# Mutating a minibinder against UPF0122 protein E4100_08200

The target is UPF0122 protein E4100_08200, from Tissierellia.

Target sequence: MDKLIKISILFDFYGKLLSKKQYDVIDMYYNNDLSLSEIAEEMKITRQAVFDILKRAEEKLIEYEDILGLASKFYNTEKSIKDIEKLVDQIIYIGSEINEGRIIEIAQNINSTIRKILY

Starting binder sequence: MKTKKSKRRERKFNGLIAFILLRQLLSFVKELKSSSDSSSDRAKYRKLEIIIELAIAFLEEAS

Modelled complex:
């Protein structure tokens, strides 16, 4: 998984555990696409200080995930539920082939319920 | 606005409903298969059984 995407996901789960300074630097860099120089100007610190804060914040996010595993569990669960939705779509297709409307109706209700798990 | 705790309870509840509906569908498909006179339809019901059982297994793994 790309580092940019991985850190953005971890920030969604663990960002509140960071100090305010670390939170703000991660948010500016990963969510607002500011360069290190632009963040440095905004916070009135050196570019090297921004880099150091950023790297420490990234390390903490990775450490929190290594301990807690919340992002990994959520991501795997979502993938499994999407796979179930695809299987239920196959059930609907076969139900149509055999002209069994009751199978289609129940399967549509299952998909509606599954989508509440995802969204 | 719902809390994270409330959302987790809702997700578990919807997972249980989905599980119950899948088991009800499986039971219904087995009944239709046993009463079917068409070998073509029985083959499709067998395929449905397999797909439904796989969906149940994935849902159990996700819970």
């Amino acid at each position: 998984m790309d580092k940019l995407i991985k850190i953005s996901i971890l920030f969604d789960f663990y960002g509140k555990l960071l100090s305010k300074k670390q939170y703000d630097v991660i948010d500016m860099y990963y969510n607002n696409d500011l360069s290190l120089s632009e963040i440095a100007e905004e916070m009135k610190i050196t570019r090297q200080a921004v880099f150091d804060i950023l790297k420490r914040a990234e390390e903490k996010l990775i450490e929190y995930e290594d301990i807690l595993g919340l992002a990994s569990k959520f991501y795997n669960t979502e993938k499994s539920i999407k796979d179930i939705e695809k299987l239920v779509d196959q059930i609907i297709y076969i139900g149509s082939e055999i002209n069994e409307g009751r199978i289609i109706e129940i399967a549509q209700n299952i998909n509606s319920t599954i989508r509440k798990i995802l969204y | 606005m719902k809390t994270k705790k409330s959302k987790r309870r809702e997700r578990k509840f919807n997972g249980l409903i989905a599980f119950i509906l899948l088991r009800q569908l499986l039971s219904f498909v087995k009944e239709l298969k046993s009463s079917s006179d068409s070998s073509s339809d029985r083959a499709k019901y067998r395929k449905l059984e397999i797909i439904i059982e796989l969906a149940i297994a994935f849902l159990e793994e996700a819970s």

Every structure and binding effect described here is computed, not measured.

## R to L at position 11, L to M at position 32

The binder's R11 rests on target I117, and its L32 on target E100 and I103. What follows when both are mutated?

Predicted binding is essentially unchanged, so the starting design remains the parent sequence. L11 adds target T77 and I81, while M32 only grazes target E100, so the two effects may cancel.

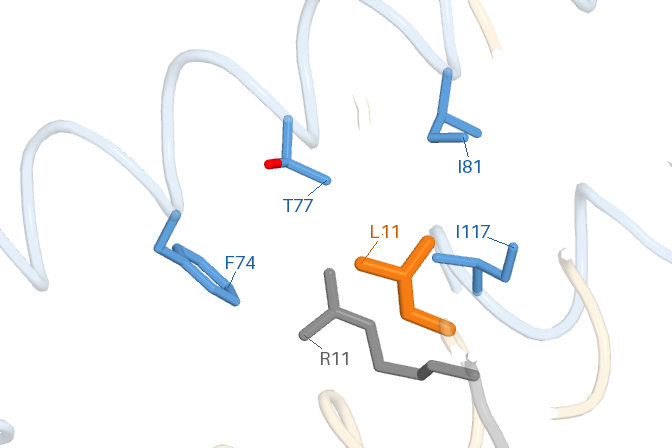
R to L at position 11 (old side chain gray, new orange), with target F74, T77, I81 and I117 in blue. Each close-up shows one of several predicted models, with close polar atoms joined by dashes; the discussion ignores those that don't recur across predictions.

## L to F at position 25, I to T at position 51

Binder L25, in the first helix, meets target I91, I103 and I106; I51, in the second, meets target L87 and I91. How do phenylalanine and threonine compare?

They rank far worse, with no reliable binding arrangement. The ring may crowd the target's isoleucines, or polar threonine may weaken a hydrophobic contact.

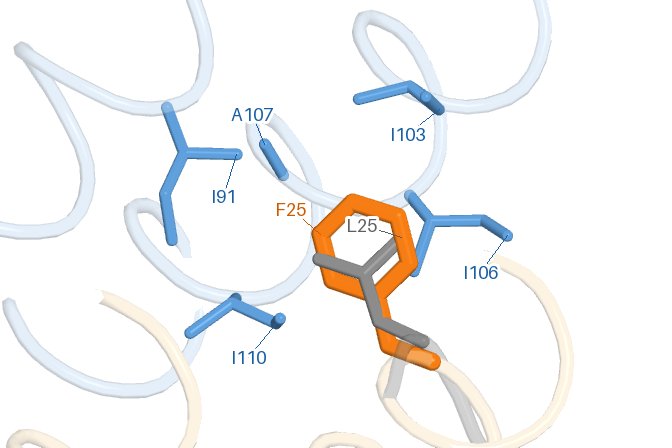
L to F at position 25, overlaid on the parent pose with target I91, I103, I106, A107 and I110.

## V to I at position 29, K to R at position 44

Binder V29 touches target I103, while K44 lies against target I98 and forms a salt bridge with E97. What do two conservative mutations do?

The predicted loss is large, and the binder's placement becomes uncertain. Both side chains keep their character but grow, so space may be tight at either site.

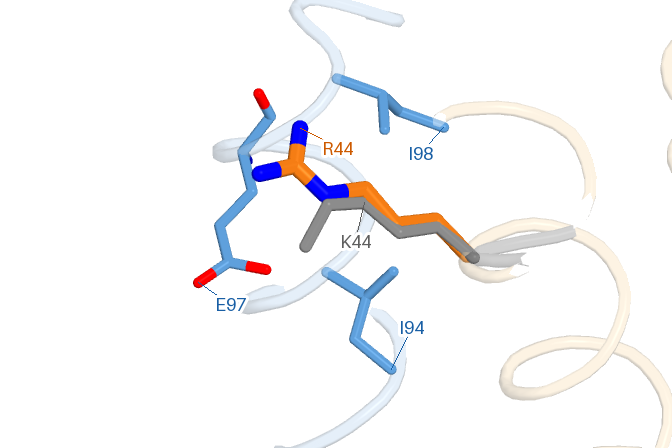
K to R at position 44, overlaid on the parent pose with target I94, E97 and I98.

## L to A at position 54, A to D at position 55

Both binder residues lean on target L87. What happens with alanine and aspartate there?

Predicted binding is greatly reduced, and no dependable pose emerges. Alanine offers less hydrophobic surface and aspartate would put a charge beside leucine; either could be responsible.

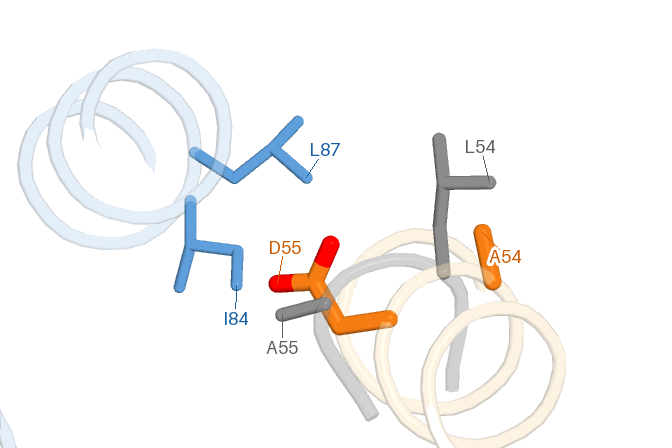
L to A at position 54 and A to D at position 55, overlaid on the parent pose with target I84 and L87.

## L to A at position 25, Y to L at position 45

Binder L25 sits among three target isoleucines, and Y45 covers target I98. How do smaller side chains fare?

The pair is predicted to be very harmful. The new contacts are uncertain, but both mutations could leave gaps against hydrophobic surface.

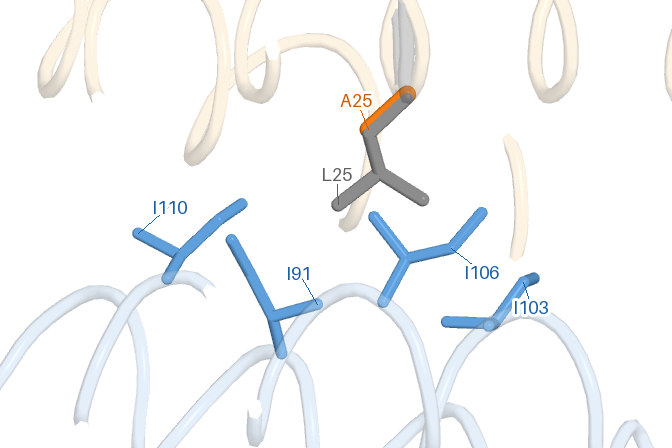
L to A at position 25, overlaid on the parent pose with target I91, I103, I106 and I110.

## L to V at position 25, I to V at position 51

Binder L25 and I51 converge on target I91. What if both become valine?

The design ranks far worse and cannot be placed reliably. Valine is hydrophobic but shorter, suggesting that reach matters at one or both positions.

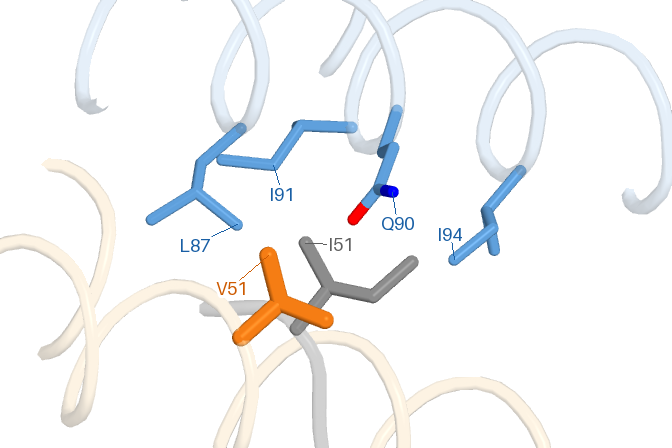
I to V at position 51, with target L87, Q90, I91 and I94.

## L to P at position 25, F to Y at position 58

Binder L25 contacts the target's isoleucine cluster, and F58 lies across target D83, I84 and L87. What do proline and tyrosine bring?

They bring a large predicted loss, with no trustworthy pose. Proline lacks the backbone hydrogen that a helix uses for bonding, making it the likelier cause, though tyrosine's hydroxyl may contribute.

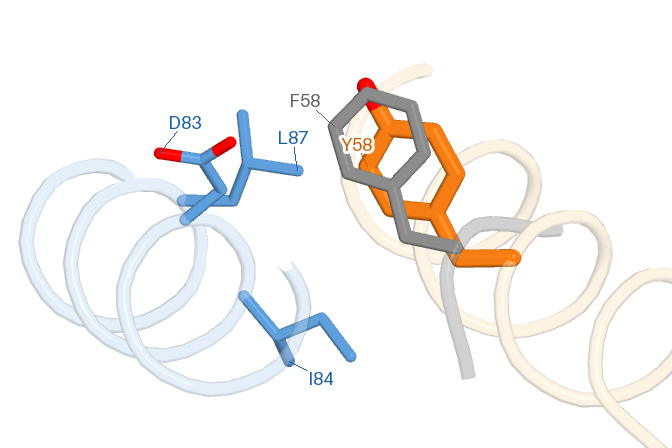
F to Y at position 58, overlaid on the parent pose with target D83, I84 and L87.

## L to E at position 25, K to L at position 44

Binder L25 faces target isoleucines, whereas K44 pairs with target E97. What if the first gains a charge and the second loses one?

Predicted binding is sharply reduced, leaving the arrangement unresolved. Burying glutamate is probably costly, and leucine cannot keep the salt bridge.

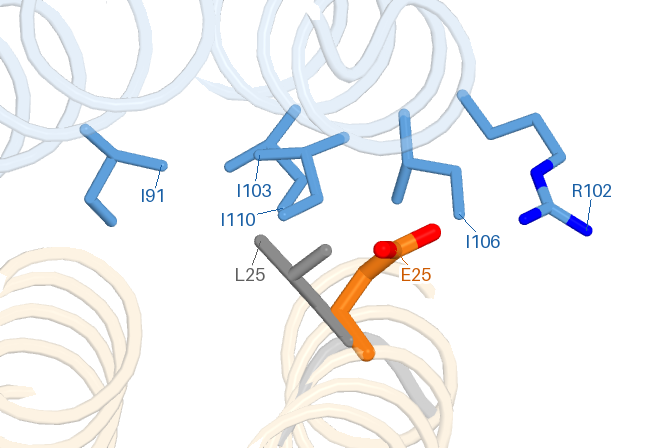
L to E at position 25, overlaid on the parent pose with target I91, R102, I103, I106 and I110.

## R to F at position 11, L to F at position 32

Binder R11 touches target I117; L32, at the interface's other end, touches target E100 and I103. How does phenylalanine at both sites rank?

It ranks far worse, without a convincing pose. Leucine and methionine are tolerated here in the first trial, so a rigid ring may fit poorly at one or both sites.

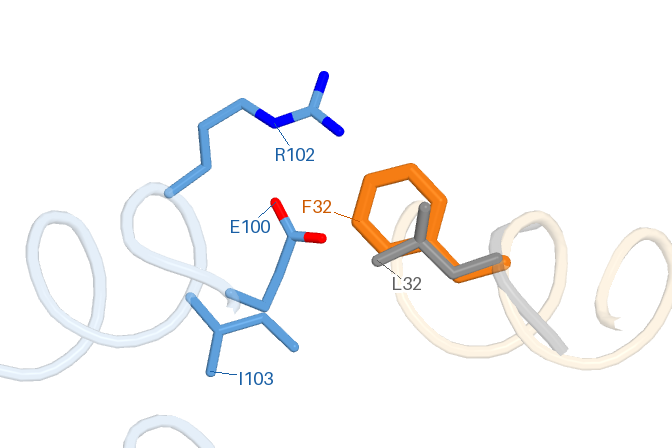
L to F at position 32, overlaid on the parent pose with target E100, R102 and I103.

## I to T at position 17, L to E at position 48

Binder I17 meets target T113, and L48 meets target I91 and I94. What is the effect of more polar residues?

A large predicted loss results, and the contacts cannot be assigned. A charge between two isoleucines is a plausible cause, although threonine's share is unknown.

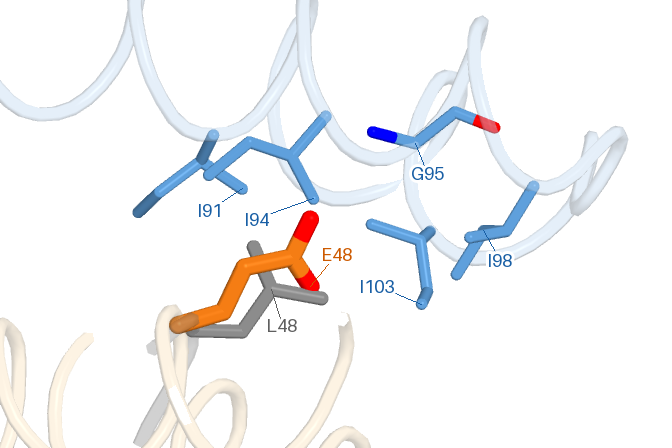
L to E at position 48, overlaid on the parent pose with target I91, I94, G95, I98 and I103.

## N to W at position 14, I to L at position 51

Binder N14 lies against target T113, K116 and I117, and I51 against target L87 and I91. What do tryptophan and leucine change?

They are predicted to be harmless but no better, and the parent sequence stays. W14 keeps the same partners, while L51 trades target L87 for Q90 and retains I91. Position 14 appears to have room for a ring.

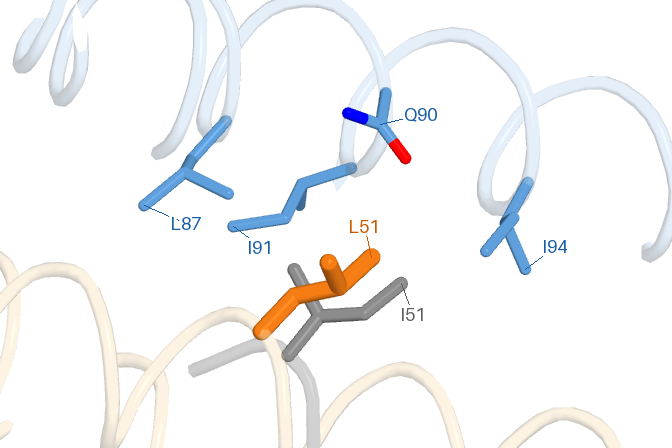
I to L at position 51, with target L87, Q90, I91 and I94.

## N to Y at position 14, L to K at position 32

Binder N14 contacts target T113, K116 and I117, while L32 borders target E100 and I103. How do tyrosine and lysine fare?

Predicted binding is improved, and this becomes the parent sequence. Y14 keeps those three neighbors, K32 forms a salt bridge with target E100, and binder Y45 gains a hydrogen bond to the same glutamate. Charge pairing and broader aromatic packing may both help.

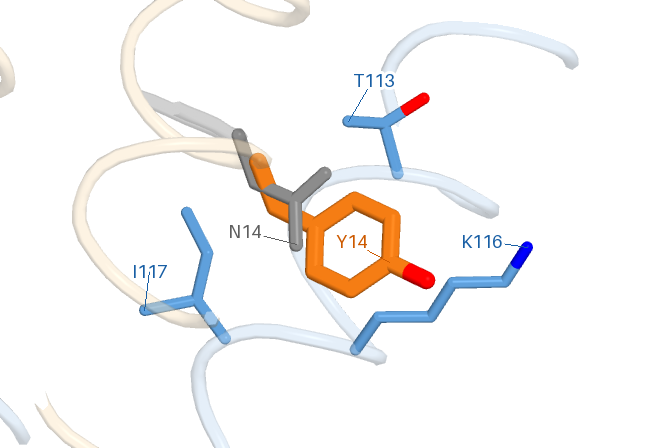
N to Y at position 14, with target T113, K116 and I117.

## L to P at position 21, L to K at position 59

Binder L21 rests on target N109 and I110, and L59 on target I84. What comes of proline and lysine?

The variant ranks worse than the parent sequence. The binder shifts: P21 keeps only target I110, K59 scarcely reaches target I84, and Y14 loses target T113 and K116. Helix distortion or weaker hydrophobic packing could explain it.

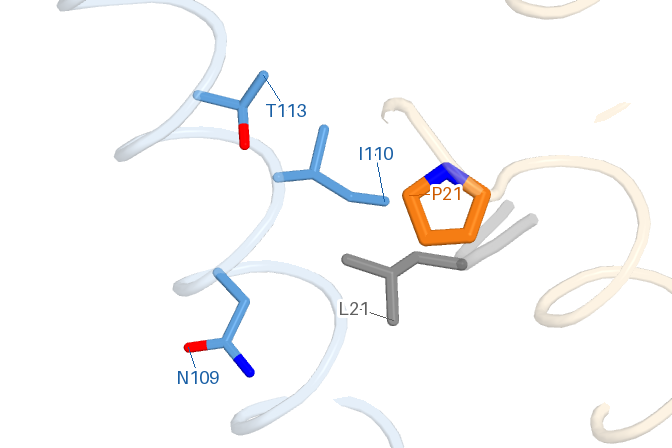
L to P at position 21, with target N109, I110 and T113.

## Y to K at position 45, I to V at position 51

Binder Y45 covers target I98 and hydrogen-bonds to E100; I51 touches target L87 and I91. What do lysine and valine do?

They are predicted to be very harmful, and the pose is unreliable. Losing the ring may matter, as may shortening position 51, since every trial that shortens it fares badly.

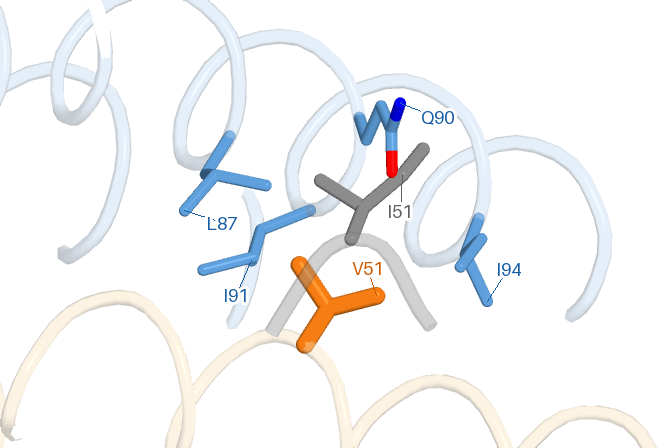
I to V at position 51, with target L87, Q90, I91 and I94.

## A to I at position 18, F to I at position 58

Binder A18 just brushes target T113 and I114, while F58 contacts target D83, I84 and L87. What if both become isoleucine?

There is a predicted gain, and both mutations enter the parent sequence. I18 now sits against target T113 and I114, and I58 against target S80 and I84. Filling space at position 18 is a plausible reason, though neither mutation is tested alone.

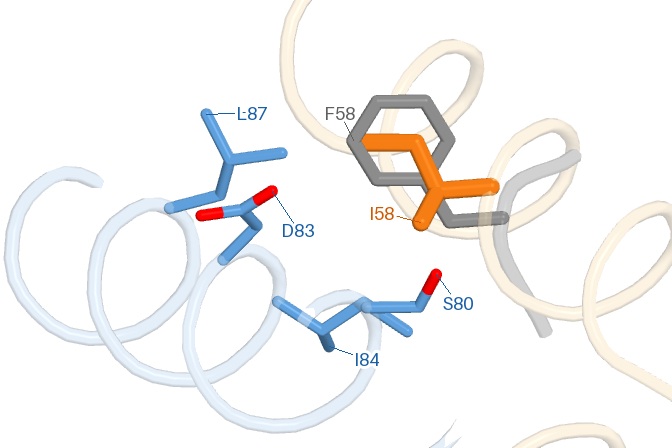
F to I at position 58, with target S80, D83, I84 and L87.

## L to M at position 25, L to R at position 48

Binder L25 touches target I91, I103 and I106, and L48 touches target I91 and I94. How do methionine and arginine compare?

Predicted binding is much reduced, with no settled placement. Both charges tried at position 48 accompany large losses, suggesting that it needs a nonpolar residue, though methionine may add to the cost.

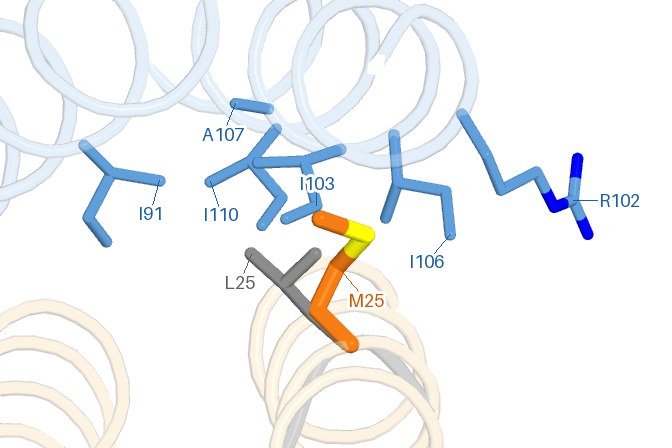
L to M at position 25, overlaid on the parent pose with target I91, R102, I103, I106, A107 and I110.

## G to M at position 15, F to V at position 28

Binder G15 hardly contacts target I117, whereas F28 lies on target R102 and I103. What happens when one grows and the other shrinks?

The pair is predicted to be helpful and joins the parent sequence. M15 reaches target T77, V28 makes only glancing contacts, and binder Q24 now meets target I106. Replacing glycine may steady the helix while adding contact, and the ring at position 28 seems dispensable.

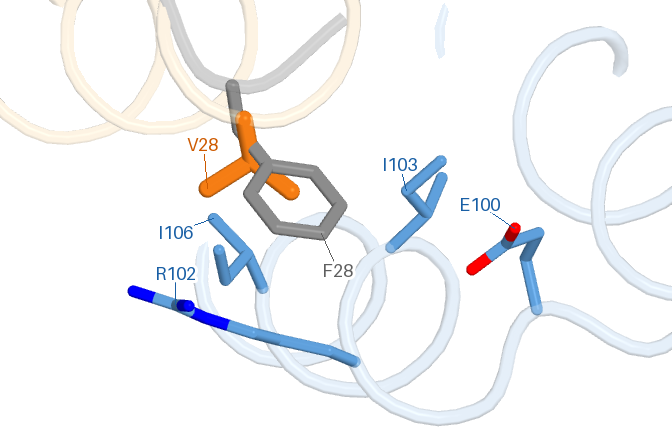
F to V at position 28, with target E100, R102, I103 and I106.

## L to I at position 21, L to M at position 25

Binder L21 meets target N109 and I110, and L25 the target's isoleucine cluster. How do two hydrophobic replacements rank?

They rank worse. I21 loses target N109, M25 keeps the cluster and adds target A107, and binder Q24 leaves target I106. Flexible methionine may fit less well than leucine despite its extra contact.

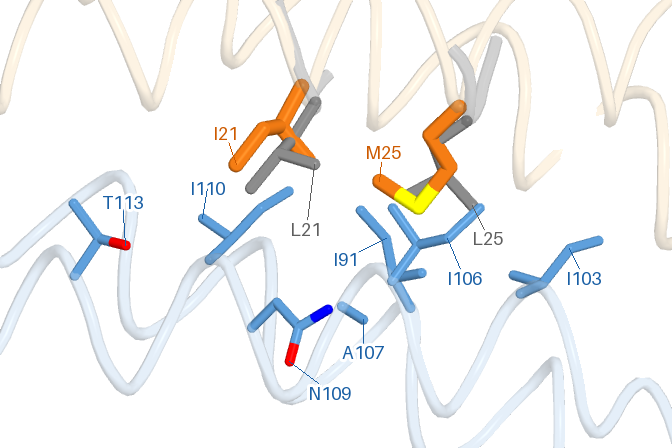
L to M at position 25 and L to I at position 21, with target I91, I103, I106, A107, N109, I110 and T113.

## L to I at position 21, K to I at position 32

Binder L21 touches target N109 and I110, and K32 pairs with target E100. What does isoleucine at both sites do?

Predicted binding is about the same, so the parent sequence is retained. I21 again keeps only target I110, which points to methionine as the previous trial's likely problem. I32 lies against target E100 and I103, and a new salt bridge from binder E31 to target R102 may offset the lost one.

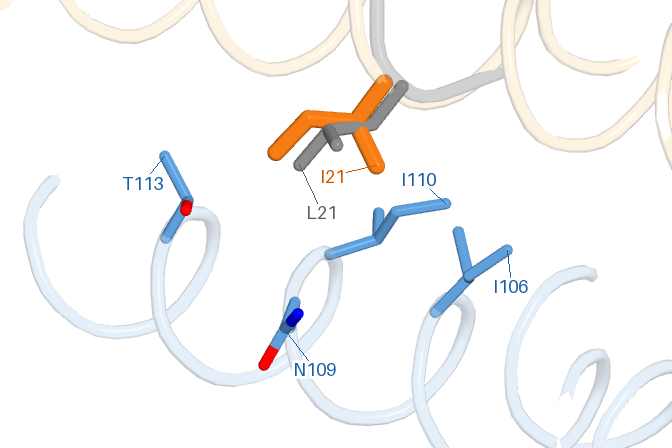
L to I at position 21, with target I106, N109, I110 and T113.

## What this target wants from a binder

The best design carries Y14, M15, I18, V28, K32 and I58, and ranks far better than the start.

Final binder sequence: MKTKKSKRRERKFYMLIIFILLRQLLSVVKEKKSSSDSSSDRAKYRKLEIIIELAIAILEEAS

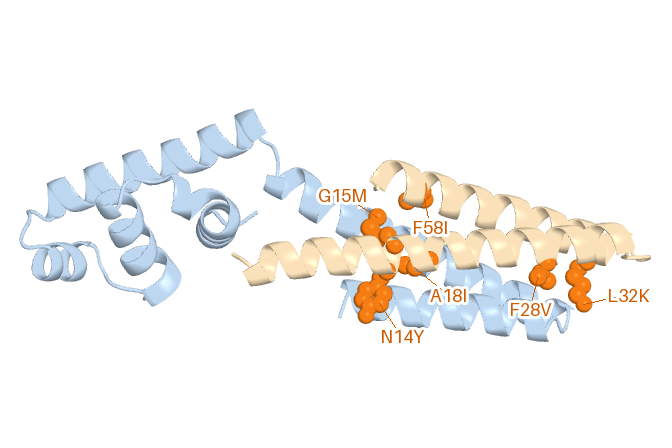
The final complex, with the target pale blue, the binder pale orange and mutated side chains as orange spheres.

The predictions favor two helices that present well-fitted aliphatic side chains to the target's isoleucine-rich face. At the center, that means leucine at binder positions 25 and 48 and isoleucine or leucine at 51, covering target I91, I94, I103 and I106. Toward one end, they favor binder Y14, M15 and I18 near target T77 and T113 to I117, with binder I58 and L59 on target I84. At the acidic end, they favor keeping binder K44 by target E97 and binder Y45 by target E100, while position 32 accepts lysine or isoleucine.

The predictions disfavor charges facing hydrophobic surface, proline within the first helix, shortened central side chains, phenylalanine at both 11 and 32, and every replacement tried for binder L25. Because all mutations come in pairs, each single-position preference remains an inference.